# Nanobody replacements against a Roseovarius gahaiensis SGNH domain-containing protein

Target, the SGNH domain-containing protein: MLVYPNPEAGWNVPKVLQHMIAYDGANPDDLLLTTSYDVFQARNSSAMSYLDQIAGPGIYRAYPHKALCNTLVPGRCVNAVPGKVLYYDDDHLSNTGAEFIAPQLLEAVAKALRD

Starting nanobody (the binder), numbered sequentially like the target: QVQLVESGGGLVQAGGSLRLSCAASGSVSSLNEMGWYRQAPGKERELVAAIDVINGRTYYADSVKGRFTISRDNAKNTVYLQMNSLKPEDTAVYYCAAFSNLYNRHYWGQGTQVTVSS

Folding the sequences together gives this model.
């Protein structure tokens, strides 16, 4: 199974959220923290092109970024949504973040098991 | 409220260089990202380069890697795009862009024309 790249946050997500709430007047009940989907695509274009070229029977693809990017917020990748922090640092998914991408992984596994 | 003002566009021969500037004013402390997009006639607007205002990381479209450099002057809230080895395919209107996570909002400049002649 080929697992495509996750977006990196590029900043310490919990610390940025804490600062926004404490000093910038952000409301935690409706707070979003996002990064650019365009930047994600540009950073990962070479890796994704390489993965796209791997072909043959028994090749199954998982796209975790589809759970995070350009879905909940058009043009953006989410780091946090109201009540949920999806990263525990600058590039690693929290347990909640892992739950967000799990359906993408499970879909690819289900396809592999049917074959 | 954020205002973005571009400068530095113009006409240049292929192989030449230009430097674009984008000065940000207003509520600039809320900005998390700044960058450059371009739009050629009949094409969609595309990312050229971006910089994370917080950590200074830079990102480039594949078509400009090695030729263009984005940089930022923190004290002036100004972002630059150094464009070297220009090609006719680089001809477009170049837009400065910024994003604020605090307001969940994009800000755009009015654009500056770059024309690269053969």
């Amino acid at each position: 199974m080929l697992v495509y790249p996750n977006p990196e946050a590029g900043w310490n997500v919990p610390k940025v959220l804490q600062h926004m709430i404490a000093y910038d007047g952000a409301n935690p009940d409706d707070l979003l923290l996002t990064t650019s989907y365009d930047v994600f695509q540009a950073r990962n274009s070479s890796a994704m092109s390489y993965l796209d070229q791997i072909a043959g029977p028994g090749i199954y693809r998982a796209y975790p970024h589809k759970a995070l990017c350009n879905t909940l917020v058009p043009g953006r990748c989410v780091n946090a949504v109201p009540g949920k922090v999806l990263y525990y640092d600058d590039d690693h998914l929290s347990n909640t973040g892992a739950e967000f991408i799990a359906p993408q992984l499970l879909e690819a596994v289900a396809k592999a098991l049917r074959d | 409220q954020v205002q973005l003002v571009e400068s530095g566009g113009g006409l240049v021969q292929a192989g030449g260089s230009l430097r674009l500037s984008c000065a940000a004013s207003g509520s600039v402390s809320s900005l998390n990202e700044m960058g450059w997009y371009r739009q050629a006639p009949g094409k969609e607007r595309e990312l050229v380069a971006a910089i994370d205002v917080i950590n200074g990381r830079t990102y480039y479209a594949d078509s400009v890697k090695g030729r263009f450099t984005i940089s930022r002057d923190n004290a002036k809230n100004t972002v630059y795009l150094q464009m070297n080895s220009l090609k006719p395919e680089d001809t477009a209107v170049y837009y400065c862009a910024a994003f604020s996570n605090l307001y969940n909002r994009h800000y755009w400049g009015q654009g500056t024309q770059v024309t690269v002649s053969s």

All structures and binding outcomes here are predicted, not measured.

## Trial 1: F99E and N101W

In the binder's CDR3, F99 rests against target R76, while N101 touches target L33 and hydrogen-bonds to T34, including its backbone. The predicted effect of F99E with N101W is strongly unfavorable for binding. No reliable pose emerges, and either replacement could be responsible. The starting design remains the reference, the best so far.

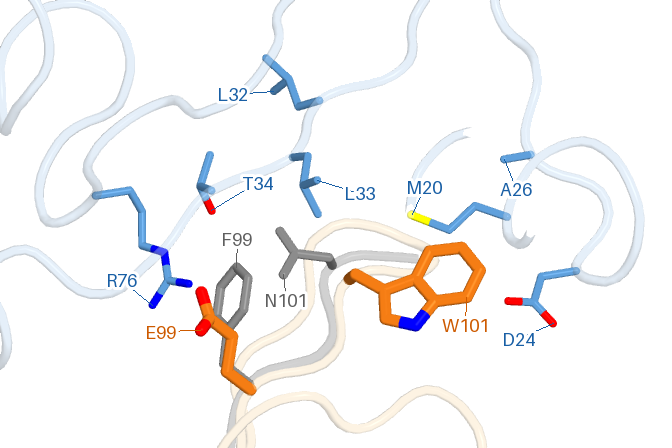
F99E and N101W overlaid on the earlier pose near target L33, T34 and R76, with old side chains gray, new ones orange and target residues blue. In every panel, a dashed line is a polar contact in that particular model; only those that persist from model to model count as bonds in the text.

## Trial 2: N101F and N104T

Binder N101 bonds to target T34, and N104, also in CDR3, grazes target L32. The variant is predicted to bind more loosely than the reference and is dropped. The pose shifts, with F101 against target M20 and T104 against L32. Binder N32 takes over bonding to T34, but the binder loses its contacts from D62 to S45 and from L102 to D24, which may outweigh the gains.

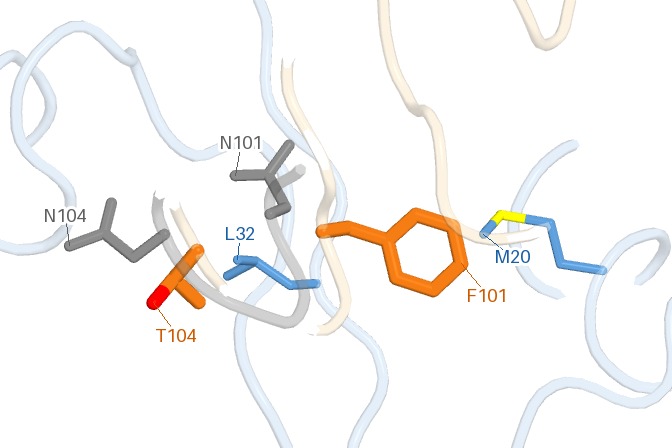
N101F and N104T near target M20 and L32, with the old binder overlaid on the new pose.

## Trial 3: N104H

This replacement changes only binder N104, at the edge of target L32. N104H is expected to impair binding and is not kept. Histidine makes fuller contact with L32, so the contacts do not explain the decline.

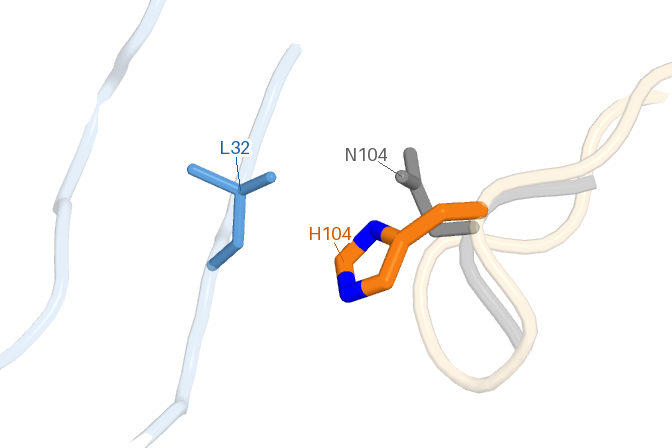
N104H beside target L32.

## Trial 4: N32D and F99Y

Binder N32, in CDR1, lies against target W11, and F99 against R76. The predicted effect is favorable for binding, and this variant becomes the reference. Both positions keep their partners, while binder E33 gains contact with W11, I54 with V16 and R57 with G10. Closer seating around the W11 loop may explain the gain, though neither replacement can be credited alone.

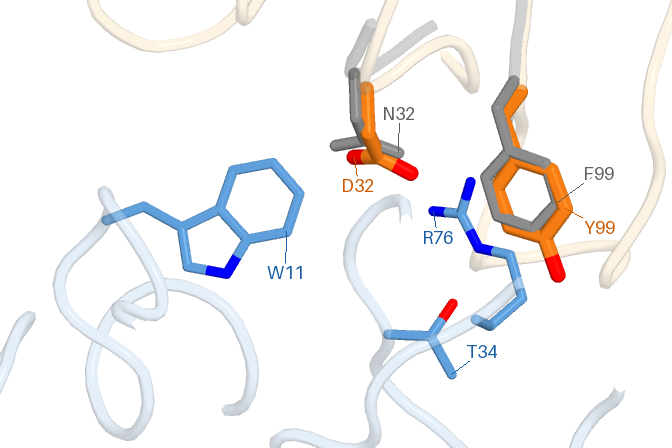
N32D and F99Y with target W11, T34 and R76.

## Trial 5: Y99L and L102V

In CDR3, binder Y99 meets target R76, and L102 meets D24 and A26. The variant is modelled as much looser than the reference and is discarded. It has no dependable pose. Losing the ring against arginine, shortening the reach at 102, or both could be the cause.

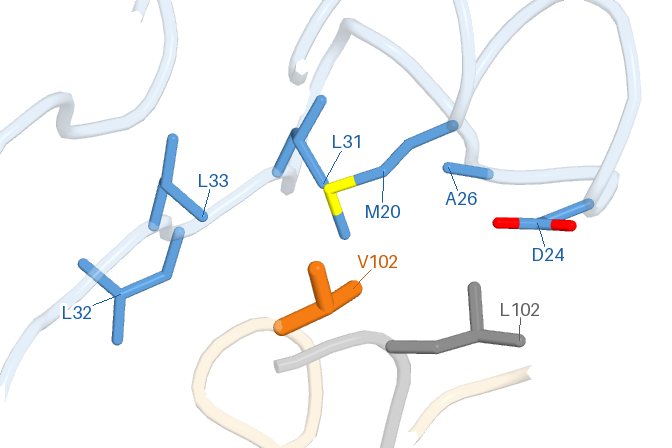
L102V overlaid on the earlier pose near target M20, D24 and A26.

## Trial 6: N55Y

Binder N55, in CDR2, hydrogen-bonds to the backbone of target G10. N55Y is predicted to weaken binding, so the reference stands. Tyrosine leans on W11 but gives up the backbone bond, apparently a poor exchange.

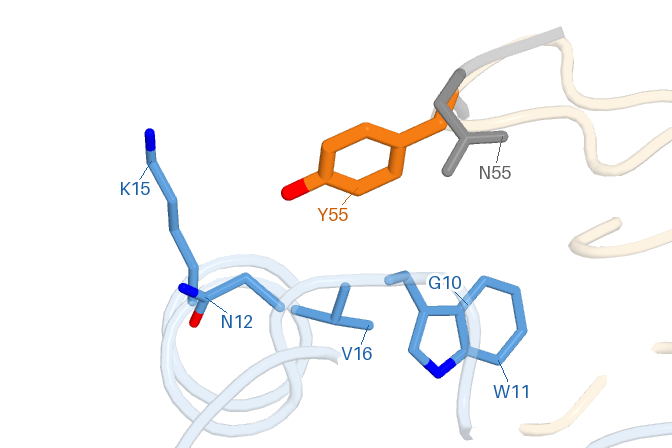
N55Y near target G10 and W11.

## Trial 7: E33Q and N101S

Binder E33, in CDR1, touches target W11, bonds to the S36 backbone and forms a salt bridge with R76. Binder N101 sits against L33 and T34, bonding to the latter. The expected effect on binding is strongly unfavorable, and the pair is dropped. The pose becomes uncertain. Glutamine lacks the charge for a salt bridge and serine has less reach than asparagine, so either may contribute.

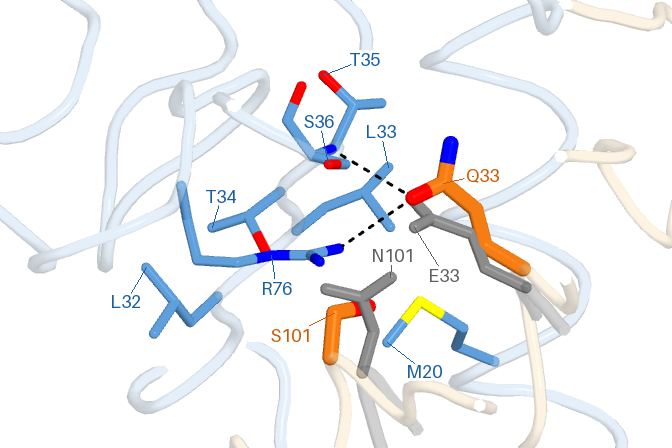
E33Q and N101S near target T34, S36 and R76.

## Trial 8: Y99F and N101E

Binder Y99 lies on target R76, and N101 holds the strand at L33 and T34. This variant is predicted to bind far more loosely than the reference and is set aside. No convincing pose forms. Phenylalanine is tolerated at 99 in the starting design, so suspicion falls on glutamate, which cannot donate hydrogen bonds as asparagine does.

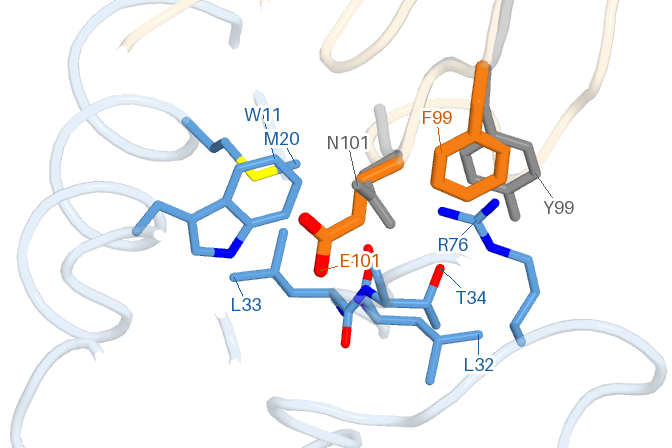
Y99F and N101E overlaid on the earlier pose near target L33, T34 and R76.

## Trial 9: E33Y

Binder E33 contacts target W11, the S36 backbone and R76. E33Y is expected to impair binding severely and is not kept. This replacement alone leaves no reliable pose, suggesting that the site needs a carboxylate opposite R76, has no room for a ring, or both.

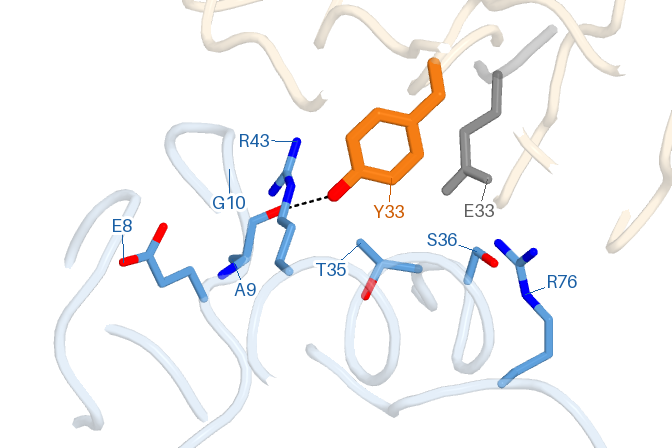
E33Y near target T35, S36 and R76.

## Trial 10: I54V and Y99K

Binder I54, in CDR2, nestles against target W11 and V16, while Y99 meets R76. The predicted effect is very unfavorable for binding, and the reference is unchanged. The binder finds no dependable placement. Lysine would bring a positive charge beside R76, and valine offers less nonpolar surface than isoleucine.

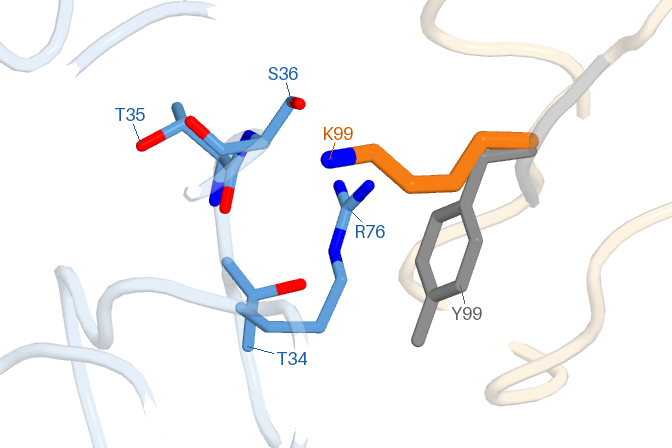
Y99K overlaid on the earlier pose near target T34 and R76.

## Trial 11: I54V and Y99F

The same binder positions change, I54 at target W11 and V16, and Y99 at R76. The variant is modelled as looser than the reference and is dropped. F99 stays on R76, but V54 has no lasting contact, and binder E33 and R57 lose touch with W11 and G10, respectively. Either replacement may contribute. Since both trials contain I54V, the larger loss in trial 10 points to lysine at 99.

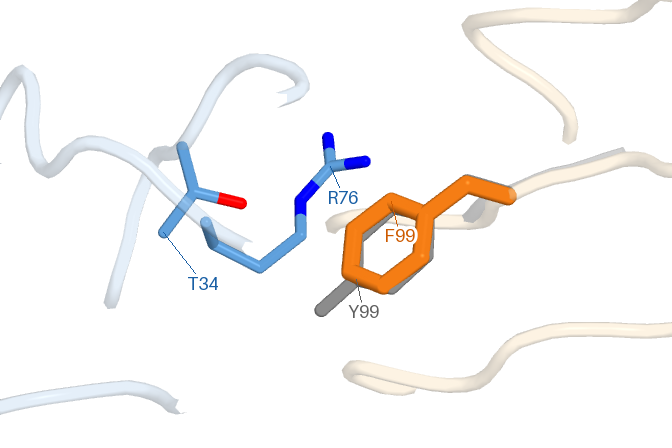
Y99F beside target T34 and R76.

## Trial 12: Y59K

Binder Y59, in CDR2, lies across V39 and R43 on a target helix. Y59K is predicted to harm binding greatly and is discarded. No trustworthy pose remains, plausibly because lysine and R43 repel each other.

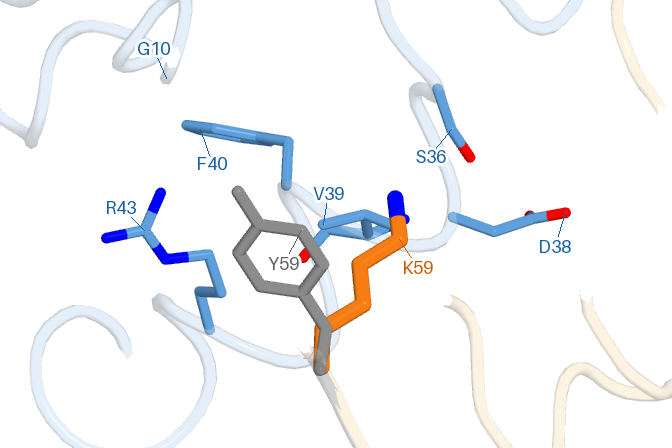
Y59K overlaid on the earlier pose near target V39 and R43.

## Trial 13: D52I

Binder D52, in CDR2, sits against target W11. The predicted effect of D52I is favorable for binding, and it joins N32D and F99Y in the new reference. Isoleucine covers G10 as well as W11, and binder L102 reaches M20, although the contacts from E33 to W11 and from I54 to V16 lapse. A nonpolar side chain likely suits the tryptophan better than a carboxylate, which is costly to shield from water.

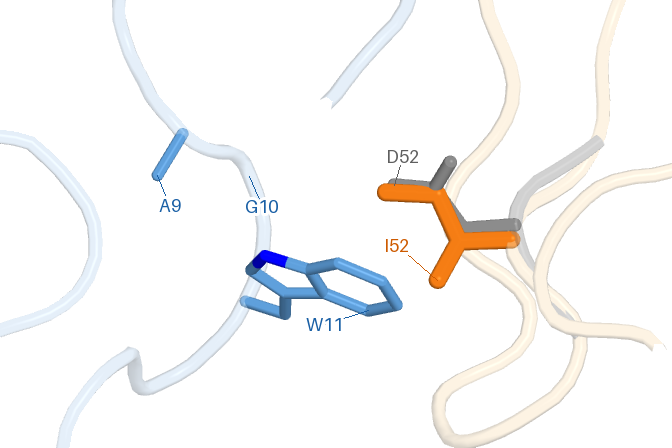
D52I with target A9, G10 and W11.

## Trial 14: Y59L

Binder Y59 touches target V39 and R43. With leucine there, predicted binding is indistinguishable from that of the reference, which stays. L59 keeps both partners, and binder R57 gains a hydrogen bond to the G10 backbone. An aromatic ring seems unnecessary here.

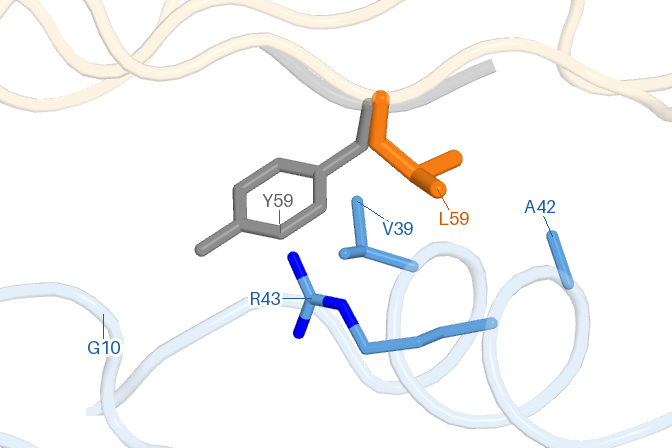
Y59L beside target V39 and R43.

## Trial 15: N55T

Binder N55 bonds to the target's G10 backbone. N55T is expected to make no difference to binding and is not carried forward. Threonine preserves the bond and touches W11, while binder I52 loses contact with G10. Set beside N55Y, this suggests that the bond matters more than added contact with W11.

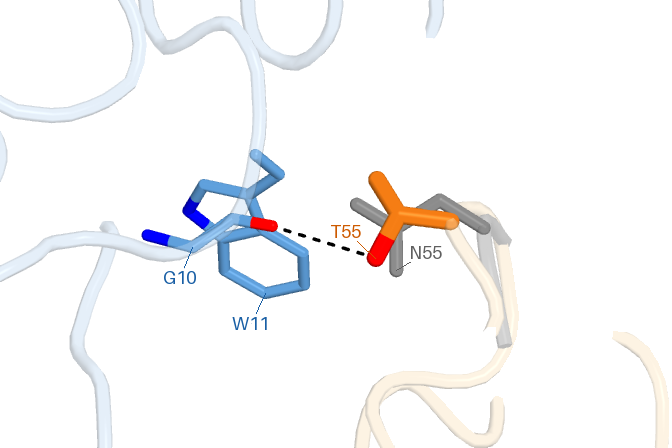
N55T beside target G10 and W11.

## Trial 16: Y59H

Binder Y59 again changes, opposite target V39 and R43. The predicted effect is neutral for binding, so the reference keeps tyrosine. Histidine retains both partners and adds a hydrogen bond to R43 without evident benefit. Being mostly uncharged, it probably avoids the repulsion proposed for lysine.

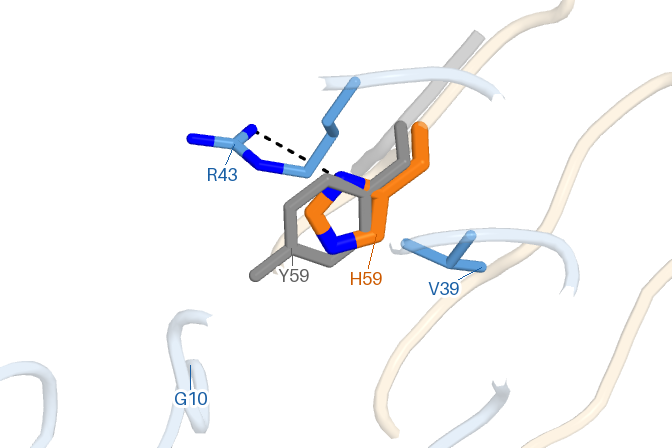
Y59H beside target V39 and R43.

## Trial 17: N55F and Y99W

Binder N55 bonds to the backbone of target G10, and Y99 rests on R76. The variant is predicted to be much looser than the reference and is dropped. F55 touches W11 without the backbone bond, and W99 stays on R76. Binder I52 loses G10, I54 loses W11 and L102 loses M20. The larger rings may unseat their neighbors, but their separate effects are unknown.

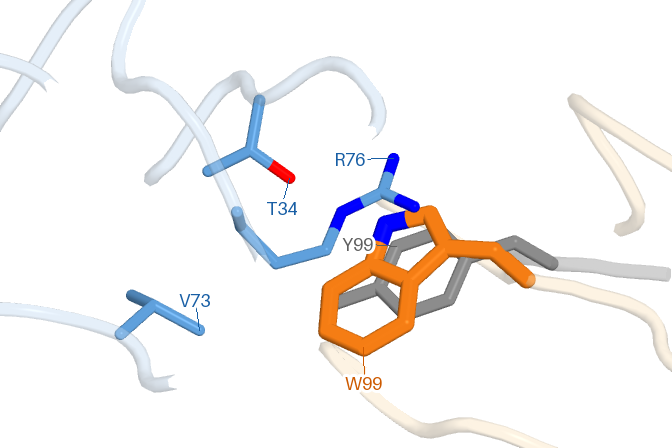
Y99W near target T34, V73 and R76.

## The final design and what the target favors

The best design comes from trial 13 and carries N32D, D52I and F99Y. It is predicted to bind far better than the start, with a confidently modelled interface.

Final sequence: QVQLVESGGGLVQAGGSLRLSCAASGSVSSLDEMGWYRQAPGKERELVAAIIVINGRTYYADSVKGRFTISRDNAKNTVYLQMNSLKPEDTAVYYCAAYSNLYNRHYWGQGTQVTVSS

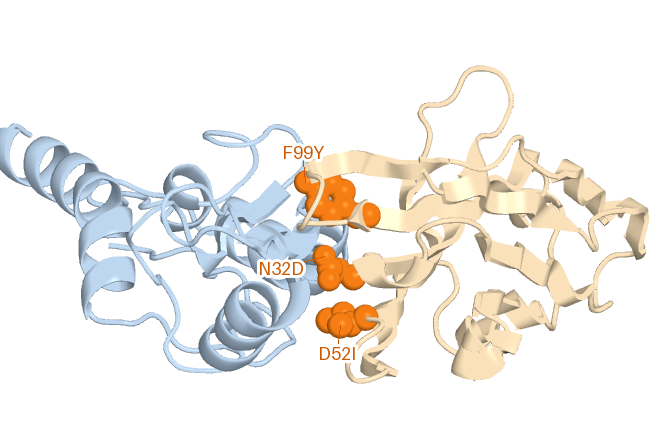
The final complex, with the target pale blue, the binder pale orange and the side chains that differ from the start as orange spheres.

Around target G10 and W11, the predictions favor isoleucine over aspartate at binder 52 and a small hydrogen-bonding side chain, asparagine or threonine, at 55. Binder D32 and I54 also contact W11, though their individual contributions are not isolated.

At target R76, they favor glutamate at binder 33 and tyrosine or phenylalanine at 99. They also favor keeping binder N101 bonded to target T34 and L102 against M20, D24 and A26, although these positions change only in pairs.

Opposite target V39 and R43, binder 59 accepts tyrosine, leucine or histidine. The untested binder residues Y37 and L47 meet target D38, R57 forms a salt bridge with D90, and D62 bonds to S45 and S46.

The predictions argue against lysine at binder 59 or 99, both facing target arginines, as well as tyrosine at 33, large rings at 55 and histidine at 104.